A binder at this site on a ComF family protein had to satisfy two kinds of chemistry at once. An exposed strand edge offered backbone hydrogen bonds, while the neighbouring helices mixed hydrophobic side chains with serines and glutamates. The binder here was a nanobody, numbered sequentially along its chain, as was the target. All structures and binding outcomes below were computed from models of the complex, not measured.

Target sequence: MGIFSFLFDKHEYEIGKTKYEQVKKLAHFYSIENVHFSMYYNDYFRDMIYELKYKRKKYVATAIYSIIRSQVEFVVESQKIEYIICVPTSKERIRDRGFDQVELIFEKFNYPFLKIKKIKNTKKMSKLSKSYQKNLNILHSFDVKNLNLSNKTVLIVDDIITTGATVNEIKKCLEKEYKGIKVLFYSIAISRKFIKSLIAKNL

Starting nanobody: QLQLVESGGGLVQAGGSLRLSCTASGSVSAMGWFRQGPGKEREFVALIGVGDGSTTYADSVKGRFTISRDNAKNTLYLQMNSLKSEDTAVYYCAAQDSGMIILQVWGKGTRVTVSS

In silico complex, binder last:
């Protein structure tokens, strides 16, 4: 019996193990520019992370950690990352779930972490309030003050990057506040559309 | 396409030494060693930058293990001295290739057993 057998009947355990093995098989490590990821977004990971986010199955965070551990360690060590910054989950979602799923996964790594806060960008919202922008979180900003990150190298981590809007806004806030900061991204899963846009930009 | 082949694993007494090798079939930008002990997750051991030769070590092996590389042979080494029972593991070579999208590649591993 594997690490999941404790919390399920045998049938549910075997279903969970099959899904775990498919995600593990899909997990590699890819890097383009400052973007690092383990897999393209897929139905197996979607279902696995849904169990964590919405069914509150916290043991799934340990399973995800075991799948990505050596890949993340490689990027942290090879890029000389000094601090990890988790993309913040809203306070409403934390209240509903009882935890931040990104923090739950990444706090299992023994690396220095910093916390940032999501805030509303009233100046940016006012200029963009013509309401045809559809990107999630484009109307939000982040408080990154008092972190002493000038000339540091940081890794922003998330479970899923789709458009990149959130991580790019965090990067922009950090670069505005701290001279010489180097900002890299890691996501467990990433949209193919986002990666195609990076490839097209480099051509 | 990039392939990594490890060798040099074996049985050694505590306090002894062992040298692992890993040969890469193509261009790499970084190489390193990871290990997986019985019932444990794979963990970082040491890494070397191919261009700058910079090295990084896990705290648990610092001062005992030395990573090095022979660029002409495209071969990574891990010299392991003062071996302890907790060093018992399968040791994996890892590398990053040199494509537009960089991929991490892993070897099949070589077993090291440290007997007391």
């Amino acid at each position: 019996m594997g690490i999941f057998s404790f919390l399920f009947d045998k049938h549910e355990y075997e279903i969970g193990k099959t899904k775990y093995e498919q995600v593990k098989k899909l997990a590699h490590f890819y890097s383009i520019e400052n973007v690092h990821f383990s897999m393209y977004y897929n139905d197996y990971f979607r279902d696995m992370i849904y169990e964590l986010k919405y069914k509150r199955k916290k043991y799934v965070a340990t399973a995800i950690y075991s799948i990505i551990r050596s890949q993340v360690e490689f990027v942290v060590e090879s890029q000389k990352i000094e601090y990890i910054i988790c993309v913040p989950t809203s306070k409403e979602r934390i209240r509903d779930r009882g935890f931040d799923q990104v923090e739950l996964i990444f706090e299992k790594f023994n690396y220095p972490f910093l916390k940032i806060k999501k805030i509303k960008n009233t100046k940016k919202m006012s200029k963009l309030s013509k309401s045809y922008q559809k990107n999630l979180n484009i109307l939000h900003s982040f408080d990154v003050k008092n972190l002493n990150l000038s000339n540091k190298t940081v890794l922003i981590v998330d479970d899923i990057i789709t458009t990149g809007a959130t991580v790019n806004e965090i990067k922009k806030c950090l670069e505005k506040e701290y001279k010489g900061i180097k900002v890299l991204f890691y996501s467990i899963a990433i949209s193919r559309k986002f990666i195609k846009s990076l490839i097209a930009k480099n051509l | 396409q990039l392939q990594l082949v490890e060798s040099g694993g074996g049985l050694v007494q505590a306090g002894g030494s062992l040298r692992l090798s890993c040969t890469a079939s193509g261009s790499v930008s970084a190489m390193g060693w990871f290990r997986q002990g019985p019932g444990k997750e794979r963990e970082f051991v040491a890494l070397i930058g191919v261009g700058d030769g910079s090295t990084t070590y896990a705290d648990s092996v610092k001062g005992r293990f030395t990573i090095s590389r022979d660029n002409a042979k495209n071969t990574l080494y891990l010299q392991m001295n003062s071996l302890k029972s907790e060093d018992t593991a399968v040791y994996y070579c890892a590398a990053q290739d040199s494509g537009m999208i960089i991929l991490q590649v892993w070897g099949k591993g070589t077993r090291v057993t440290v007997s007391s």

In the starting model, the nanobody's CDR3 paired with the target strand at F29 and S31, and its framework lay against the target helix carrying S70, E73, F74, E77 and S78. Each mutant was made from, and compared with, the best design so far, called the baseline.

I102W, in CDR3, sent computed binding sharply down. I102 had paired backbones with target S31 and rested its side chain against it, whereas the tryptophan mutant had no reliable pose. The indole was probably too bulky for this part of the strand edge.

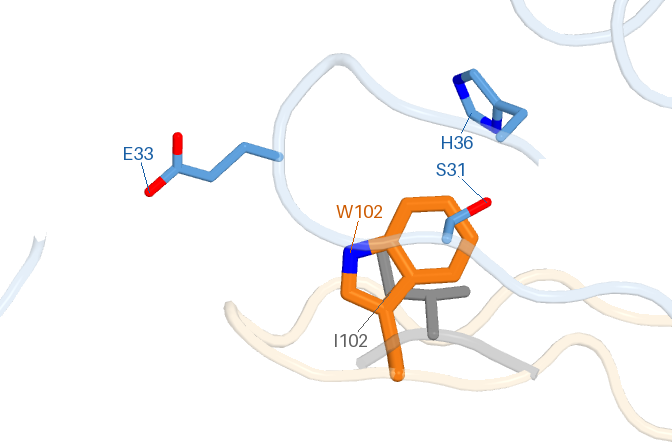
I102W is shown near target S31, E33 and H36, with the old side chain gray, the new one orange and target residues blue. These views use one predicted model apiece and draw its polar contacts as dashes; the text follows the consensus of the predictions, so the two can differ.

T56N, just after CDR2, left computed binding about level and was not kept. Threonine had only grazed target E77, while asparagine hydrogen-bonded to that residue's backbone and to target K80. Such bonds may do little more than replace bonds to water.

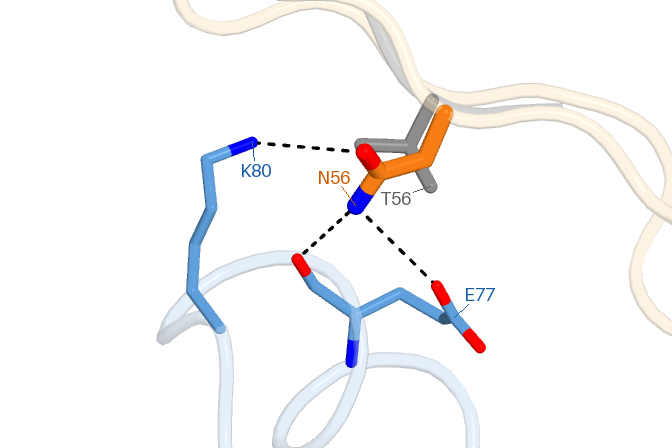
T56N is shown with target E77 and K80.

M100T also made no clear difference to computed binding, so methionine stayed. This CDR3 side chain had lain against target I32 and I199, and threonine merely brushed target S31 and I32. The methionine's packing apparently contributed little.

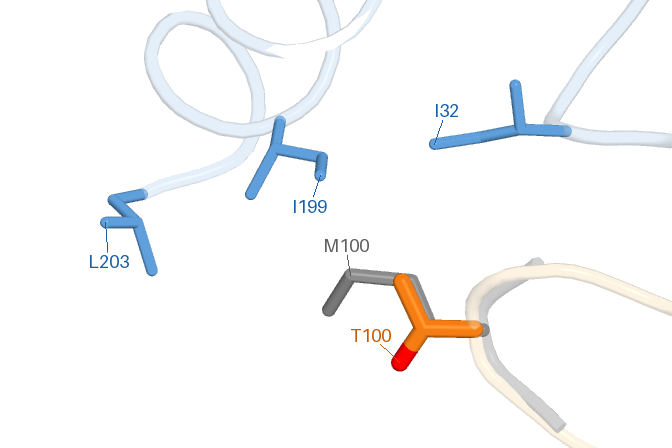
M100T appears beside target I32, I199 and L203.

I101S, one residue along, gave a large predicted loss. Isoleucine had nestled among target Y30, I32 and I199, and with serine the complex could not be placed confidently. A small hydroxyl side chain was presumably a poor cover for that hydrophobic patch.

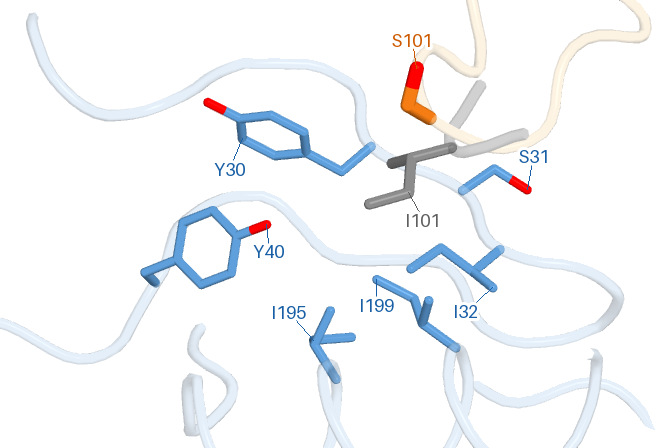
I101S is drawn among target Y30, I32, Y40, I195 and I199.

With I101V, computed binding went down, though less steeply. Valine kept the branching and hydrophobicity, yet the pose was again uncertain. Together, these mutants suggested that the patch needed isoleucine's reach as well as its nonpolar character.

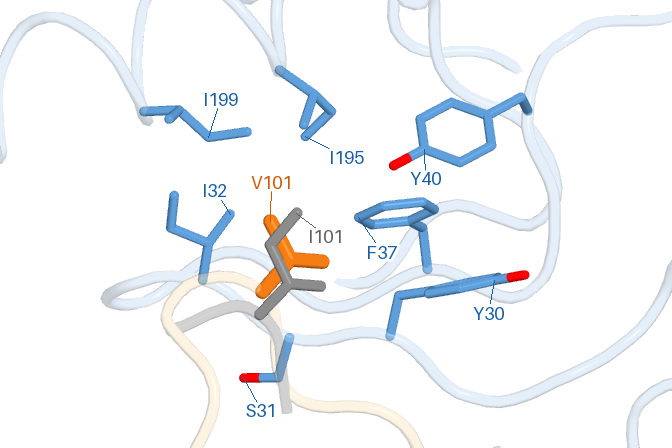
I101V is drawn among target Y30, I32, F37, Y40 and I199.

A94Y, at the base of CDR3, produced a heavy predicted loss. The alanine methyl had touched target F74, and the mutant yielded no dependable pose. With nanobody F34, Q96 and Q104 around the same ring, there was probably no room for tyrosine.

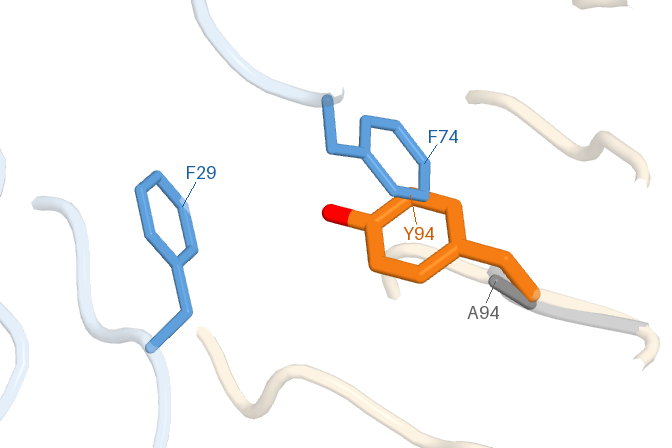
A94Y is overlaid on the baseline pose beside target F29 and F74.

Q96S lowered computed binding greatly. The CDR3 glutamine had leaned on target F74, and no trustworthy arrangement emerged with serine. Glutamine can pack through its methylenes and flat amide, a role for which serine was likely too short.

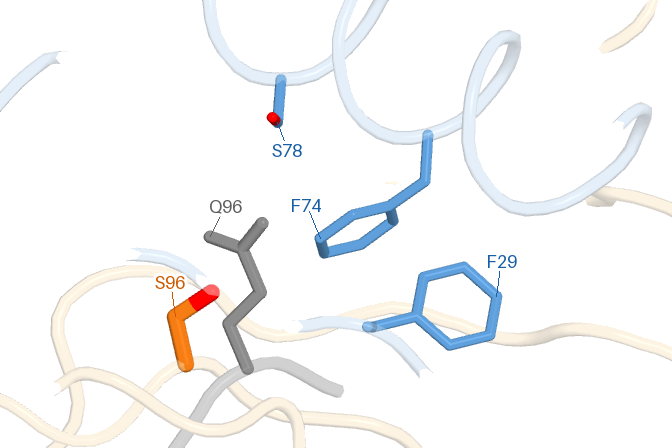
Q96S is shown with target F29, F74 and S78.

Q104E brought a large predicted loss. Late in CDR3, Q104 had paired with the target F29 backbone, packed against target F29 and F74, and hydrogen-bonded to the target Q71 backbone. The mutant's pose was unresolved. Since glutamate has nearly the same shape, burying a charge between aromatic rings was the likely cost.

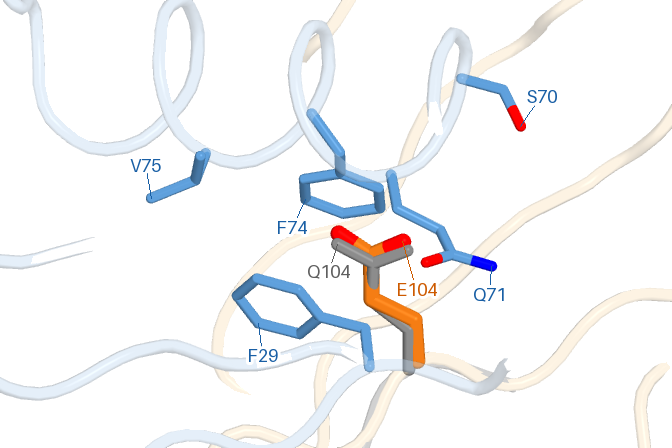
Q104E is overlaid on the baseline pose near target F29, Q71 and F74.

I102S raised computed binding substantially and became the baseline. Serine kept the backbone pairing with target S31 but gave up the side-chain packing. Elsewhere, nanobody F34 and Q104 gained packing against target E73 and Q71, respectively, while nanobody E41 and R42 lost their helix packing and F44 lost a hydrogen bond. Serine outranked isoleucine, which outranked tryptophan, so a small polar residue may have let the strands settle together more comfortably.

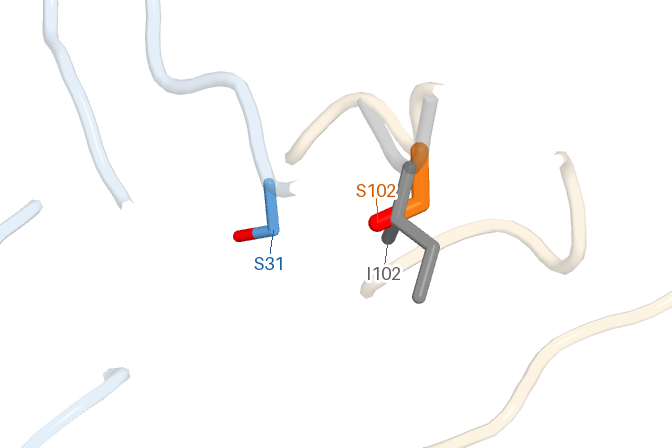
I102S is shown opposite target S31.

L47Y+G49N+M100I+Q104F drove computed binding far down. Y47 retained contact with target F74 and S78 but lost leucine's contact with target E77, and position 49 had no stable partner before or after. Position 100 switched from target I199 to I32. F104 kept the strand pairing and aromatic packing but let go of target Q71. No single mutation could be blamed from this mutant alone.

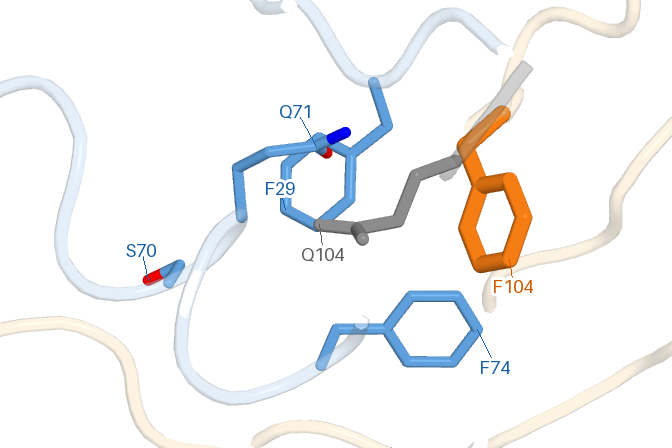
Q104F, from the combined mutant, appears with target F29, S70, Q71 and F74.

L47Y alone gave a predicted loss, smaller than the combination's. Leucine, at the start of CDR2, had covered target F74, E77 and S78, whereas tyrosine engaged only S78, adding a hydrogen bond to its backbone. Nanobody A30 and A94 also came off target F74, and T56 lost its bond to target E77. The larger ring seemed to disturb the fit along the helix.

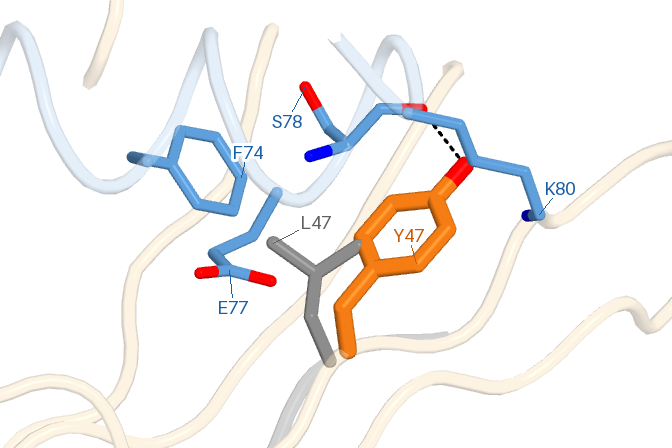
L47Y is shown beside target F74, E77, S78 and K80.

For A30P+G32Y+S54N+M100S, the predicted loss was severe. In the baseline, A30 in CDR1 had touched target F74, nearby G32 had skimmed it, S54 had hydrogen-bonded to target K80, and M100 had met target I199. The mutant gave no credible pose. Proline strain or tyrosine crowding was plausible, but the effects could not be separated.

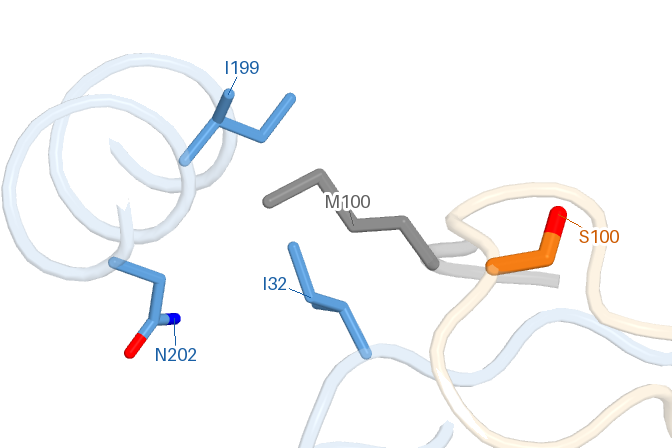
M100S, from the combined mutant, appears with target I32, I199 and N202.

Q104L delivered a predicted gain and joined I102S in the baseline. Leucine preserved the backbone bond to target F29 and the packing against target F29 and F74, while dropping the contacts with target Q71. Hydrogen bonds formed from nanobody F44 to target E73 and from nanobody Q96 to target S31, although A30 and A94 slipped off target F74. A nonpolar side chain probably suited these rings better than an amide, consistent with glutamate's poor showing.

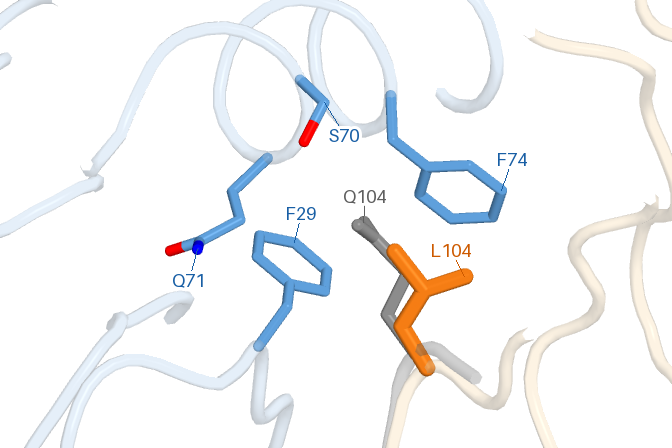
Q104L is shown with target F29, S70, Q71 and F74.

After T56Y, computed binding fell a long way. Threonine's hydrogen bond to target E77 was exchanged for packing against target K80. As asparagine had been tolerated earlier, this charged end of the helix appeared to prefer a compact polar partner.

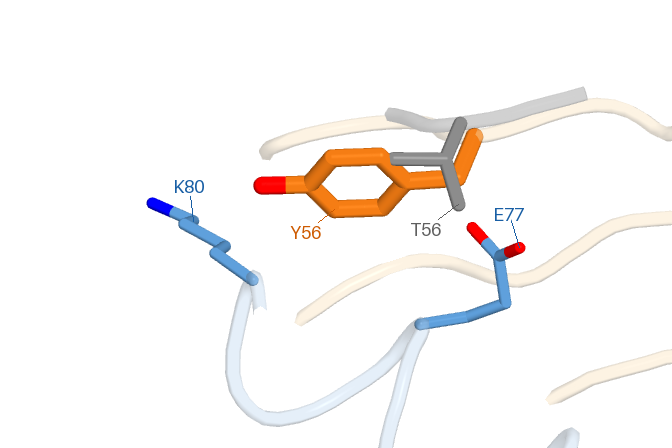
T56Y is drawn next to target E77 and K80.

A30T+L47T+D52Q+M100Y moved computed binding up, and all four mutations entered the baseline. T30 packed against target F74, which alanine had by then scarcely reached, and T47 kept leucine's contacts with target F74 and S78. Q52, in CDR2, gave up aspartate's salt bridge to target K80, while nanobody T56 settled against target E77 and K80. Y100 spread across target I32, I199 and N202 and hydrogen-bonded to the last. The gain could only be assigned to the set.

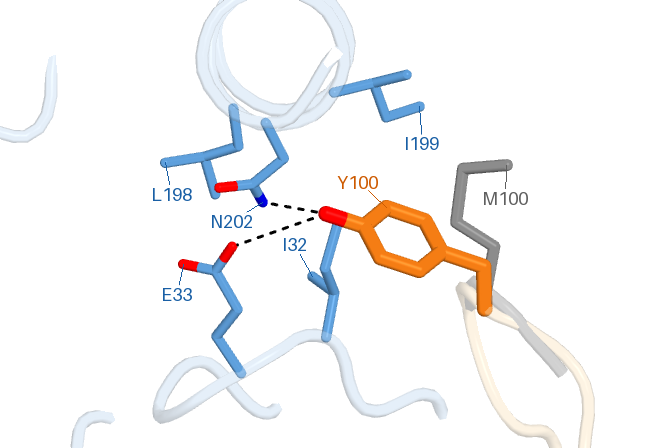
M100Y, from the combined mutant, appears with target I32, L198, I199 and N202.

Y100I left computed binding essentially unchanged, and tyrosine was retained. Isoleucine lost the contacts with target N202 and only brushed target S31, I32 and I199, while nanobody I101 regained its packing against I199. That compensation may have helped, but as with M100T, extensive contacts at this position looked dispensable.

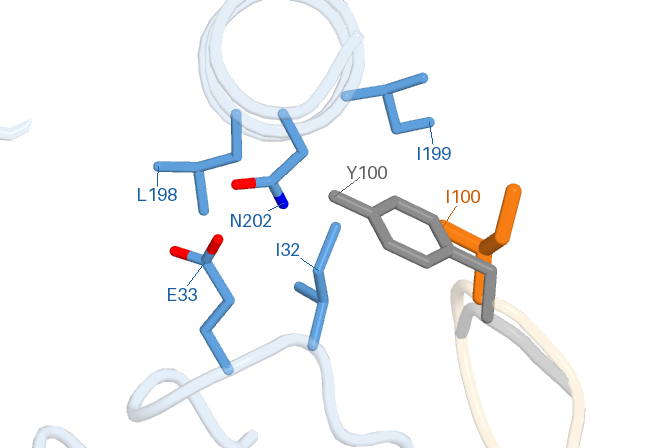
Y100I is shown near target I32, L198, I199 and N202.

Q96I resulted in a predicted loss. Isoleucine kept contact with target F74 and added target F29, but the hydrogen bond to target S31 disappeared, and nanobody L103 left target H28. Given the earlier serine result, glutamine seemed useful for combining length with a polar tip.

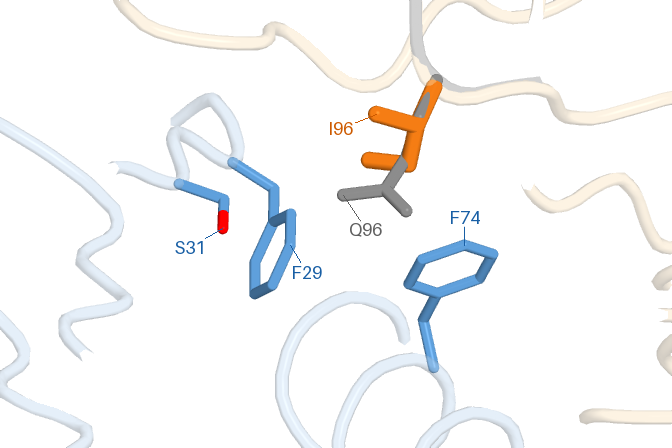
Q96I is drawn with target F29, S31 and F74.

T47Y cut computed binding sharply. Tyrosine touched target F74 and S78, as threonine had, but nanobody F44 lost its hydrogen bond and packing with target E73, and T56 came away from target K80. As with L47Y, the ring's bulk apparently cost contacts at neighbouring positions.

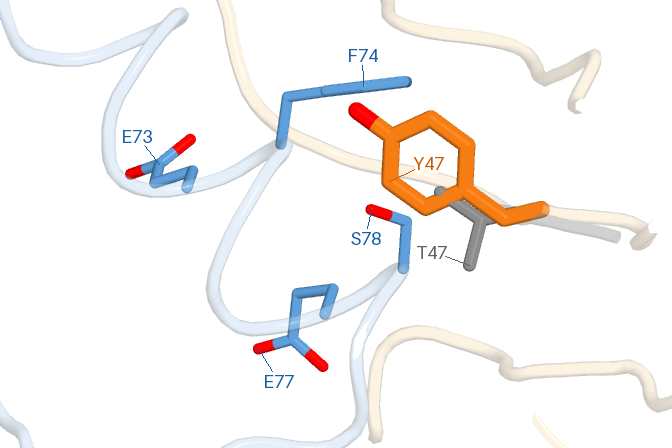
T47Y is shown beside target E73, F74, E77 and S78.

The best design overall carried A30T+L47T+D52Q+M100Y+I102S+Q104L. It showed a large predicted gain over the start, with a confidently modelled interface.

Final nanobody: QLQLVESGGGLVQAGGSLRLSCTASGSVSTMGWFRQGPGKEREFVATIGVGQGSTTYADSVKGRFTISRDNAKNTLYLQMNSLKSEDTAVYYCAAQDSGYISLLVWGKGTRVTVSS

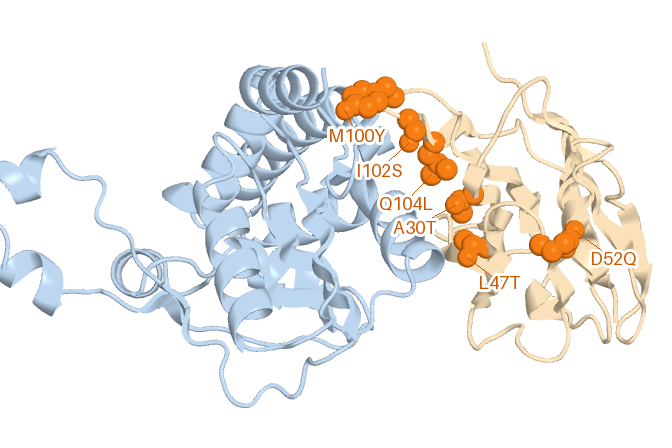
The final complex is shown with the target pale blue, the nanobody pale orange and side chains that differ from the start as orange spheres.

Overall, the predictions favored a binder that paired its backbone with target S31 and F29 through positions 102 and 104 while closely surrounding target F74. On the nanobody, they preferred a small serine at 102, a nonpolar leucine at 104, a full-sized isoleucine at 101 against target Y30 and I32, and glutamine at 96 for both packing and hydrogen bonding. Compact polar residues suited 56, leucine or threonine fitted 47, and 100 tolerated varied side chains. The models disfavored large aromatics at 47, 56, 94 and 102, shorter side chains at 96 and 101, and a negative charge at 104.